# A nanobody against a Pseudomonas Ada metal-binding domain

A leucine in the target's N-terminal loop lies against both the framework and CDR3 of the starting nanobody. The target is an Ada metal-binding domain-containing protein from Pseudomonas. All structures and outcomes here are computed, not measured, and real binding may differ.

Target: MNIQTALLPPHAEMVRAMLERDTAYEGVFFTAVKTTGIFCRPSCTARKPKPENVEFFAHADDCLSAGYRACLRCKPLDAAAIAPDWVQR

Starting nanobody: QVQLVESGGGLVQAGGSLRLSCAASGITLSNALMGWYRQAPGKERELVAGIIKNSSIAYYADSVKGRFTISRDNAKNTVYLQMNSLKPEDTAVYYCAAIVSPYSSSDYWGQGTQVTVSS

In silico complex, binder last:
Amino acid sequence: MNIQTALLPPHAEMVRAMLERDTAYEGVFFTAVKTTGIFCRPSCTARKPKPENVEFFAHADDCLSAGYRACLRCKPLDAAAIAPDWVQR
Amino acid sequence: QVQLVESGGGLVQAGGSLRLSCAASGITLSNALMGWYRQAPGKERELVAGIIKNSSIAYYADSVKGRFTISRDNAKNTVYLQMNSLKPEDTAVYYCAAIVSPYSSSDYWGQGTQVTVSS
């Protein structure tokens, strides 16, 4: 059983959070865009992909293992770029 | 070392209520993404509810919305699942889980607690 996929929020919630760039979901999931081969934070300011072209991962390592590369805009591997929610507790 | 210990399971009549607890040690729950999952015999483990670290934002499986409530007590380092209006379909082993790092698969799981809802 793959516990990473079991720990993700419901698909519809992740789609909403991605489209709204909801910073509360920072560190909860990563958006991997199948058409570009890039994975992003939920808060990435880049153009929103169609949900059908996206898959979600709970961990950045899973994105890398699936062959995606980190977005240069949002830098999802950079832990120092923590959203305000992380700072607030 | 991280430990998650579930408690509060048991046998209950349909329509009844139970509250599950997940006590954590070795991590601070306010820094973790926490969730409750369940697995009935012969079925895959499924999400029940999750609570986002450092916030009150929670999400639920459609099958439990309006009946179950997840909450967190940071002072007690404990996450709760209040289960109301229980149905026989809710019968399962319930597991608490924590994601402590978004970068690697170092997730933690409790041992599980049995919930049995009789008709």
């Amino acid at each position: 059983m793959n516990i990473q996929t079991a720990l993700l929020p419901p698909h519809a919630e992740m789609v909403r959070a991605m489209l709204e760039r909801d910073t509360a979901y920072e560190g909860v999931f990563f958006t991997a865009v199948k058409t570009t081969g890039i994975f992003c934070r939920p808060s990435c300011t880049a153009r929103k992909p169609k949900p059908e072209n996206v898959e979600f991962f709970a961990h950045a390592d899973d994105c890398l293992s699936a062959g995606y590369r980190a977005c240069l805009r949002c830098k999802p591997l950079d832990a120092a770029a923590i959203a305000p929610d992380w700072v607030q507790r | 070392q991280v430990q998650l210990v579930e408690s509060g399971g048991g046998l209950v009549q349909a329509g009844g209520s139970l509250r599950l607890s997940c006590a954590a040690s070795g991590i601070t729950l306010s820094n973790a993404l926490m969730g409750w999952y369940r697995q009935a015999p012969g079925k895959e483990r499924e999400l029940v509810a999750g609570i986002i670290k450092n916030s009150s934002i929670a999400y639920y499986a459609d099958s439990v919305k309006g009946r179950f409530t997840i909450s967190r007590d940071n002072a007690k380092n404990t996450v709760y699942l209040q289960m109301n209006s229980l149905k026989p379909e809710d019968t399962a082993v319930y597991y608490c889980a924590a994601i402590v790092s978004p970068y690697s698969s170092s997730d933690y799981w409790g041992q599980g607690t049995q919930v049995t809802v009789s008709s």

Numbering runs sequentially along each chain, not by an antibody scheme. Residues belong to the binder unless marked as the target's. Each candidate is made from, and compared with, the template: the best design so far.

## The tip of CDR3

Candidate 1 has Y to N at position 103 and S to H at position 104. Y103 rests on target L77 and A79 and hydrogen-bonds to the backbone of target D61 and A79, while the S104 backbone bonds to target H59. Does this variant retain less affinity than the template?

Prediction: Yes, it retains less. No reliable pose emerges. Losing the aromatic ring may matter, but the two effects cannot be separated.

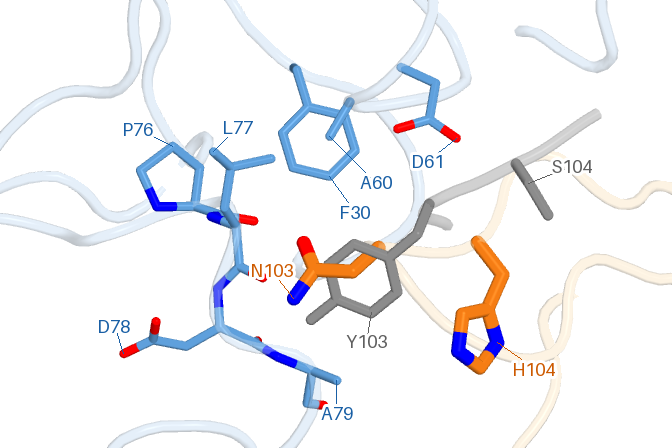
Y to N at position 103 and S to H at position 104 near target D61, L77 and A79, with old side chains gray, new ones orange and target residues blue. These views use one predicted model apiece and draw its polar contacts as dashes; the description keeps to bonds found in a majority of the models.

Candidate 2 has S to K at position 105, where serine grazes target H59 and D62. Does this weaken or strengthen the association?

Prediction: It does neither appreciably, and the template stays. K105 lies against target H59 and forms a salt bridge with target D62, while R45 loses target M1. An exposed ion pair may barely repay the cost of displacing water.

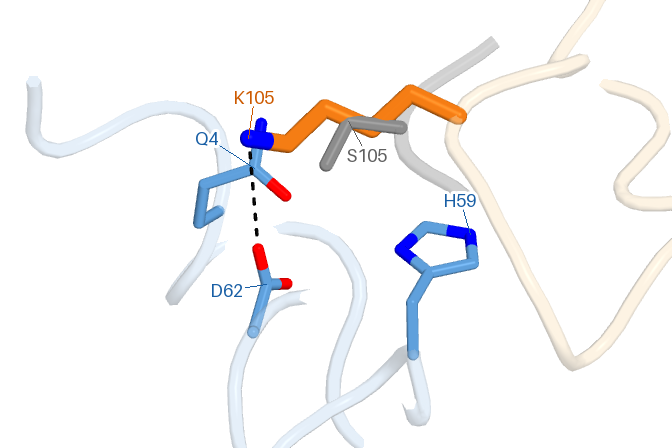
S to K at position 105, with target H59 and D62.

## CDR2 and the length of CDR3

Candidate 3 has I to K at position 57 in CDR2, where isoleucine only brushes target A24 and Y25. Is this a gain-of-affinity substitution?

Prediction: Yes, affinity improves, and this becomes the template. K57 forms a salt bridge with target D22 and lies along target Y25. These contacts apparently outweigh repulsion from nearby target R16.

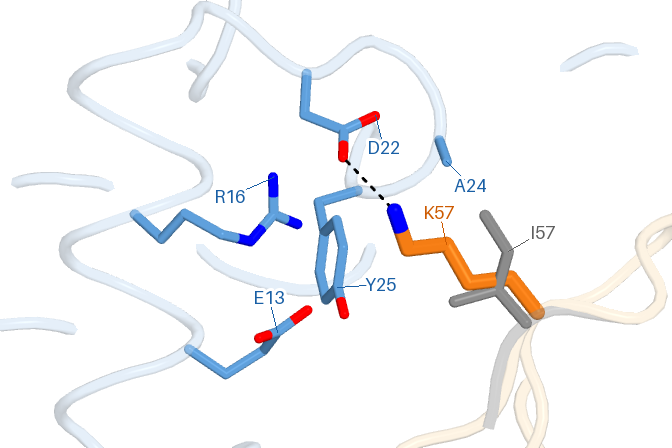
I to K at position 57, with target R16, D22 and Y25.

Candidate 4 has D to L at position 107. The aspartate touches target L7 and hydrogen-bonds to target H59. Does the substitution tend to improve or spoil binding?

Prediction: It tends to spoil it, and the binder cannot be placed with confidence. Leucine cannot make the bond to target H59, which may help position CDR3 in this template.

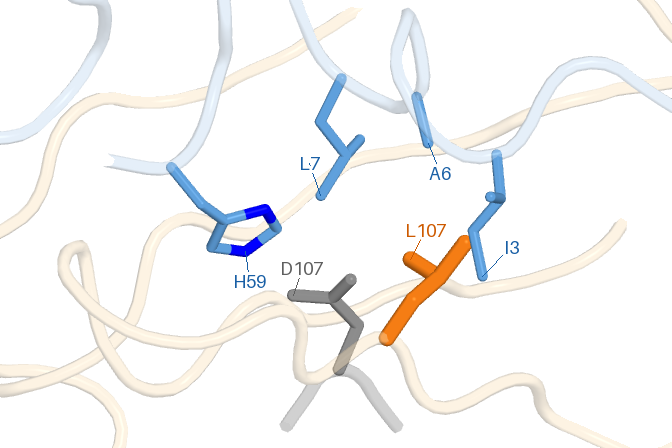
D to L at position 107, with target L7 and H59.

Candidate 5 has S to F at position 101 and Y to T at position 103. S101 skims target H59, while Y103 pairs its backbone with target D61 and rests on target L77 and I82. Is less affinity retained?

Prediction: Yes, less is retained, and the pose is uncertain. Added bulk at 101, the missing ring at 103, or both could be responsible.

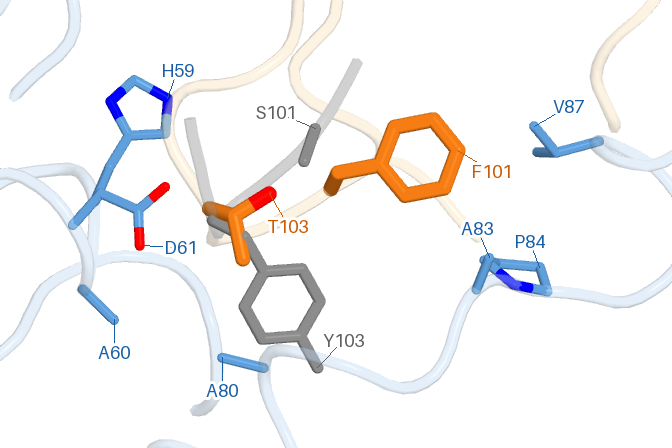
S to F at position 101 and Y to T at position 103, with target H59, A60 and D61.

Candidate 6 has I to A at position 52 and I to D at position 99. I52 covers target A24, Y25 and V28, and I99 touches target L7. Is the association weakened or strengthened?

Prediction: Neither, and the template is kept. The binder adopts a different pose, with A52 just reaching target L7 and H59, and D99 grazing target N2 and I3. The tie therefore does not show that the isoleucines are dispensable in the original pose.

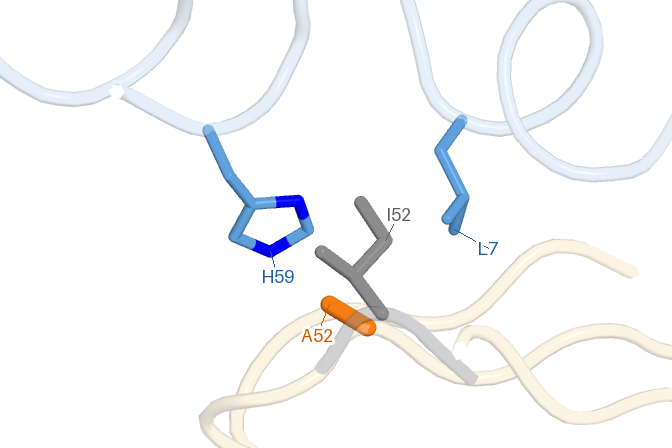
I to A at position 52 near target L7 and H59, with the old binder laid onto the new pose.

Candidate 7 has K to R at position 53 and I to R at position 99. K53 has no lasting contact, and I99 leans on target L7. Does the pair bring a gain of affinity?

Prediction: Yes, and both are carried forward. R53 lies against target W86. R99 hydrogen-bonds to the backbone of target A6, G27, V28 and A58 while keeping contact with target L7. Arginine's several donors suit exposed backbone carbonyls, so R99 plausibly ties these segments together, although its share is not isolated.

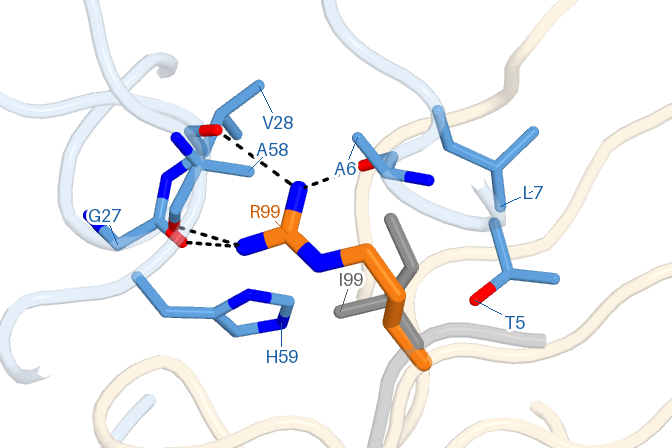
I to R at position 99, with target A6, L7, G27, V28 and A58.

Candidate 8 has A to R at position 58 and S to D at position 105. The old residues make only glancing contact with target Y25 and H59, respectively. Is binding likely to improve or suffer?

Prediction: It suffers badly. Neither new side chain finds a steady partner, and R99 loses its bond to target A6, as does Y59 to target L7. Repulsion between D105 and target D62 is possible, but the contacts do not settle the cause.

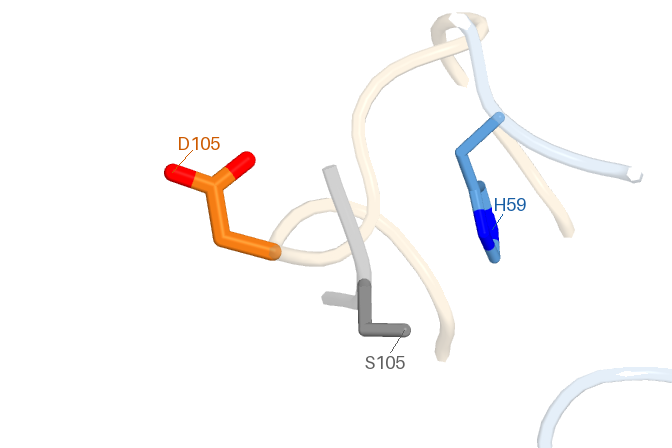
S to D at position 105, with target H59.

## CDR1 and CDR3

Candidate 9 has G to K at position 35 and Y to W at position 103. G35 sits just within reach of target L7. Y103 rests on target L77 and I82 and pairs its backbone with target A60 and D61. Does the variant retain less affinity?

Prediction: Yes, far less, with no dependable pose. Lysine may not fit where glycine sits, and tryptophan may be too large for the tyrosine's site.

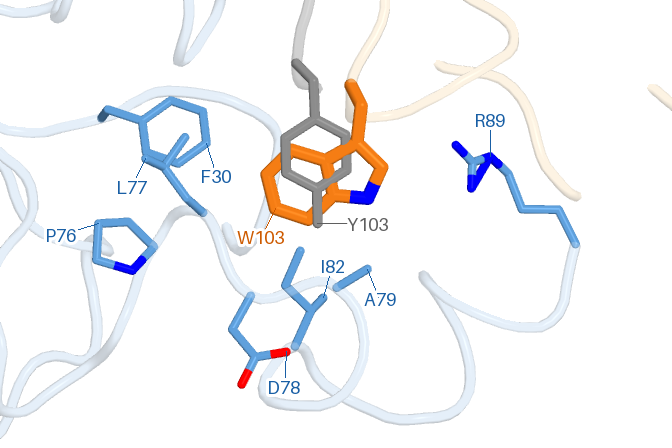
Y to W at position 103 near target L77, A79 and I82, with the variant laid onto the earlier design's pose.

Candidate 10 has L to R at position 33 and S to Y at position 105. L33 contacts target L7, and S105 brushes target H59. Do they weaken or strengthen the association?

Prediction: They weaken it greatly. R33 bonds to the backbone of target G27 and touches target V28, and Y105 spreads over target H59, D61 and D62. However, Y37 and Y59 both lose their bonds to the target L7 backbone, so the new contacts may come at the expense of more useful ones.

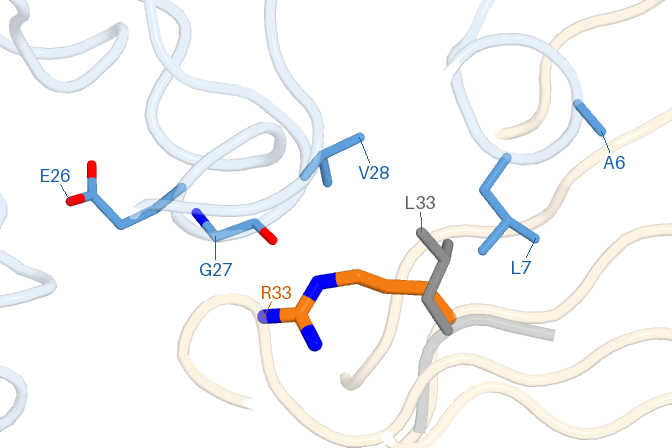
L to R at position 33, with target L7, G27 and V28.

Candidate 11 has only L to K at position 33, replacing the same leucine beside target L7. Is this a gain-of-affinity substitution?

Prediction: No, it sharply reduces affinity and leaves no trustworthy pose. Together with the arginine variant, this suggests that a positive charge is poorly suited to this nonpolar spot.

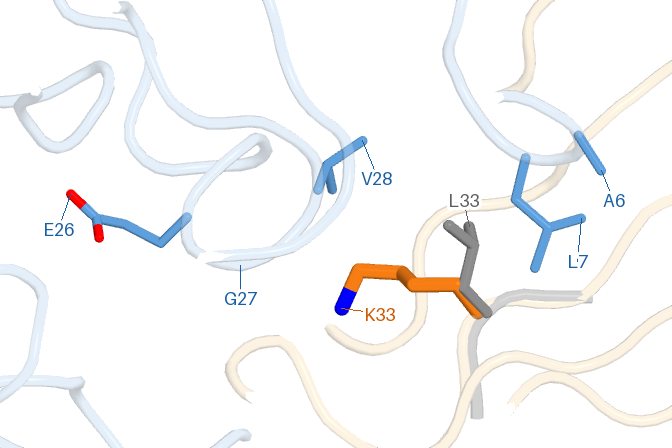
L to K at position 33, with target L7 and V28.

Candidate 12 has Y to V at position 103, removing the ring that rests on target L77 and I82. Should binding improve or deteriorate?

Prediction: It deteriorates. V103 keeps the backbone bonds to target A60 and D61 but no longer reaches target L77 or I82. This single substitution suggests that the tyrosine side chain contributes beyond its backbone pairing.

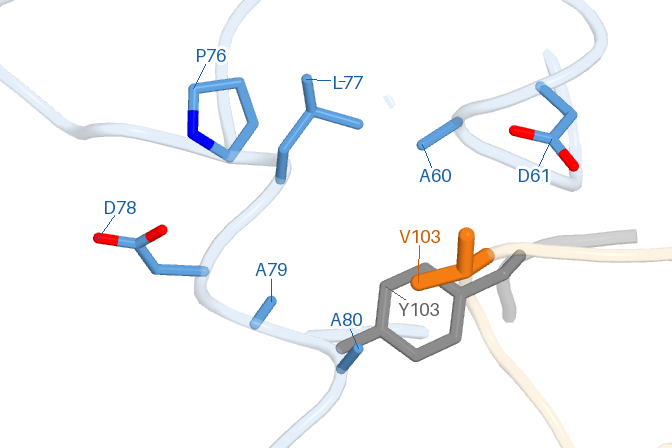
Y to V at position 103, with target A60, D61 and L77.

Candidate 13 has L to F at position 33 and S to L at position 101. L33 meets target L7, while S101 grazes target H59 and W86. Does this variant hold less affinity than the template?

Prediction: Yes, it holds less. F33 reaches target L7, L8, P9 and V28, and L101 meets target G27 and V28. Yet Y37 shifts its backbone bonding to target L8, and I52 leaves target A24. The extra bulk may disturb a close fit.

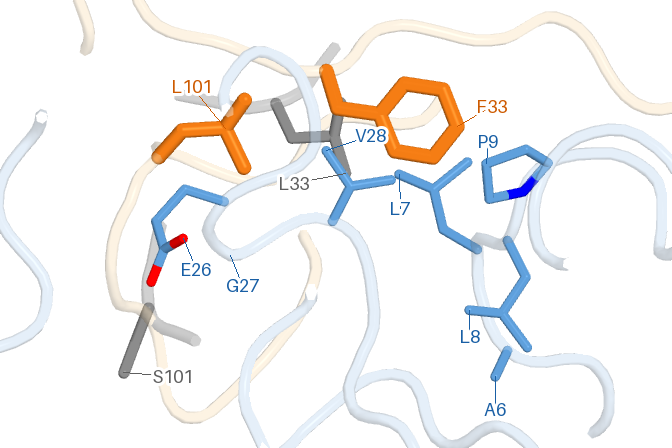
L to F at position 33 and S to L at position 101, with target L7, P9, G27 and V28.

## CDR2 and CDR3 across the site

Candidate 14 has K to G at position 57 and Y to D at position 103. K57 engages target D22 and Y25, and Y103 engages target A60, D61, L77 and I82. Does the association grow weaker or stronger?

Prediction: Much weaker. G57 makes no stable contact, and D103 only skims target A79. Two separate footholds disappear, and both losses probably count.

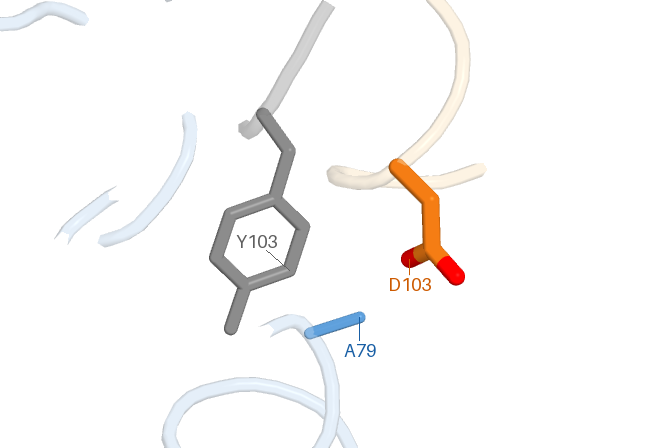
Y to D at position 103 near target A79, with the old binder laid onto the new pose.

Candidate 15 has I to L at position 52 and R to A at position 99. I52 covers target A24, Y25 and V28, and R99 bonds to the backbone of target A6, G27, V28 and A58. Is affinity gained?

Prediction: No, it falls steeply. L52 keeps the isoleucine's partners, whereas A99 retains only contact with target L7. The lost arginine bonds are the likelier cause, though both residues change.

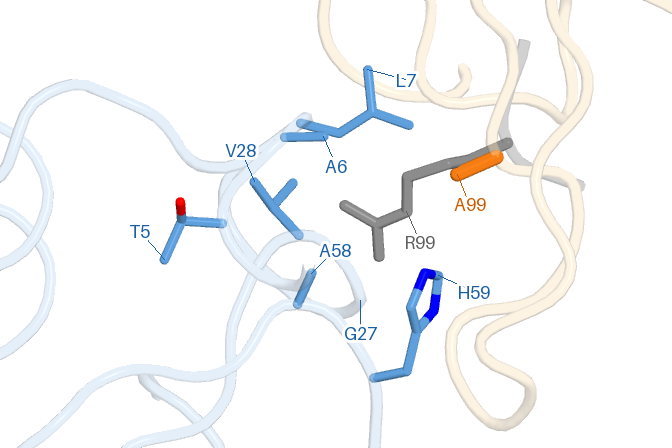
R to A at position 99, with target A6, L7, G27, V28 and A58.

Candidate 16 has S to Q at position 104 and D to L at position 107. S104 lies against target D61, and in this template D107 hydrogen-bonds to target T5. Do these tend to improve or spoil binding?

Prediction: They tend to improve it, and both enter the template. L107 settles against target A6 and L7, while Q104 only brushes target H59 and D61. R53 gains a bond to the target E26 backbone, and S105 one to target D62. The same leucine fares poorly in candidate 4, so context seems to matter: here the aspartate has no bond to target H59 to lose, and R53, R99 and Q104 are present.

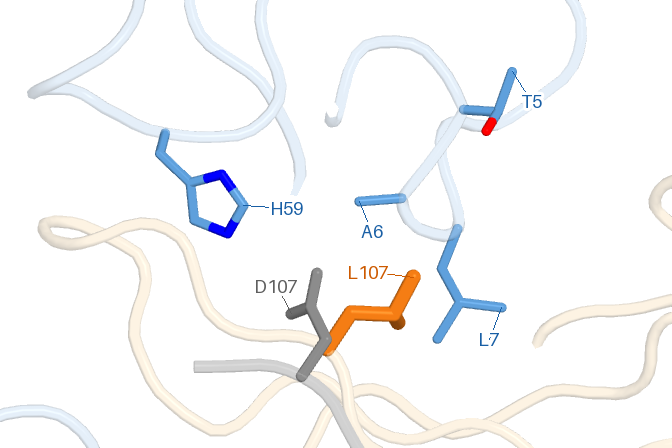
D to L at position 107, with target T5, A6, L7 and H59.

Candidate 17 has A to L at position 98 and R to Q at position 99. A98 grazes target L7, while R99 still links the backbone of target A6, G27, V28 and A58. Does the variant retain less affinity?

Prediction: Yes, much less. L98 adds no real contact. Q99 bonds to target H59 and the target L7 backbone instead of the arginine's partners, and L33 and R53 lose target W86. A shorter, neutral side chain probably cannot span the same gap, although L98 may share the blame.

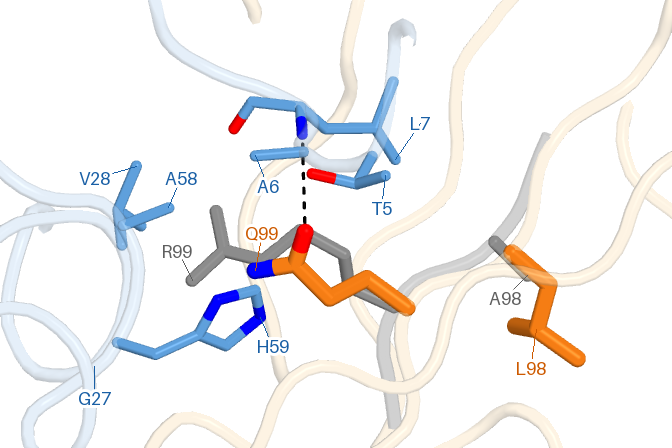
A to L at position 98 and R to Q at position 99, with target L7, V28, A58 and H59.

Candidate 18 has Y to R at position 59. The tyrosine bonds to the target L7 backbone and lies across target L8, P9 and P10. Does this weaken or strengthen the association?

Prediction: It weakens it severely, and no credible pose remains. Aromatic rings sit well against prolines, and a flexible, charged arginine is probably a poor replacement.

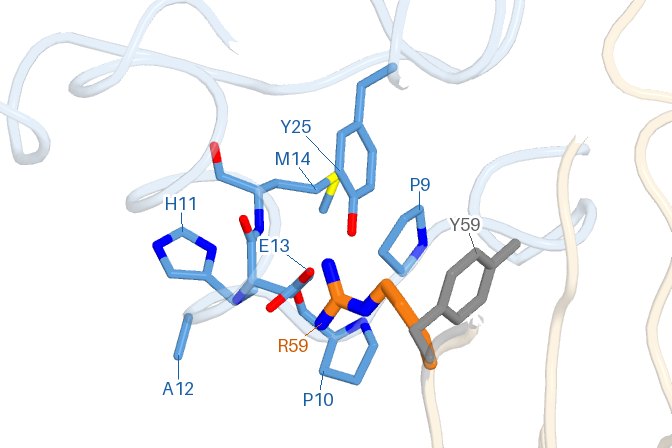
Y to R at position 59 near target P9 and P10, with the variant laid onto the earlier design's pose.

## The interface as a whole

Candidate 16 is the best design, predicted to bind far better than the start, with moderate confidence in its interface. It carries K to R at position 53, I to K at position 57, I to R at position 99, S to Q at position 104 and D to L at position 107.

Final nanobody: QVQLVESGGGLVQAGGSLRLSCAASGITLSNALMGWYRQAPGKERELVAGIIRNSSKAYYADSVKGRFTISRDNAKNTVYLQMNSLKPEDTAVYYCAARVSPYQSSLYWGQGTQVTVSS

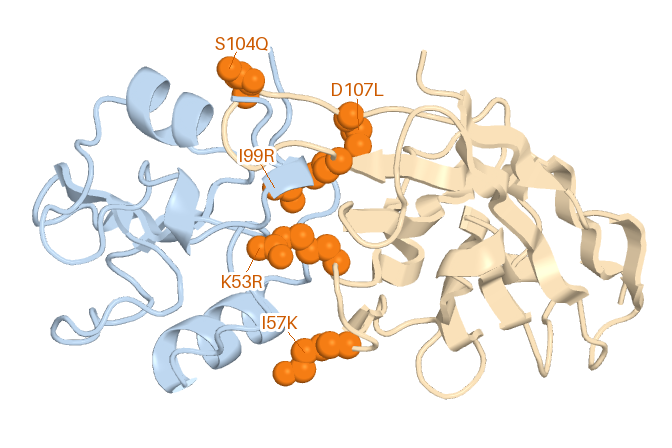
The whole final complex, with the target pale blue, the binder pale orange and side chains that differ from the start as orange spheres.

The predictions favor a nonpolar surround for target L7, supplied by L33, Y37, L47 and, in the final setting, L107. They favor tyrosine at 59 over the target's prolines, and arginine at 99 to reach backbone groups on several target segments. At the CDR3 tip, P102 meets target F30 and W86, and tyrosine is preferred at 103 against target L77, A79 and I82. In CDR2, the favored arrangement has lysine at 57 beside target D22, nonpolar I52 against target Y25 and V28, and R53 against target W86.

The predictions discourage positive charge at 33, shortening R99, and replacing Y59 or Y103. Added bulk at 35 or 101 and new charges at 58 or 105 bring no modelled benefit, though most of these appear only in pairs. Extra contacts alone do not ensure a better prediction, particularly when the existing bonds to the target L7 backbone are lost.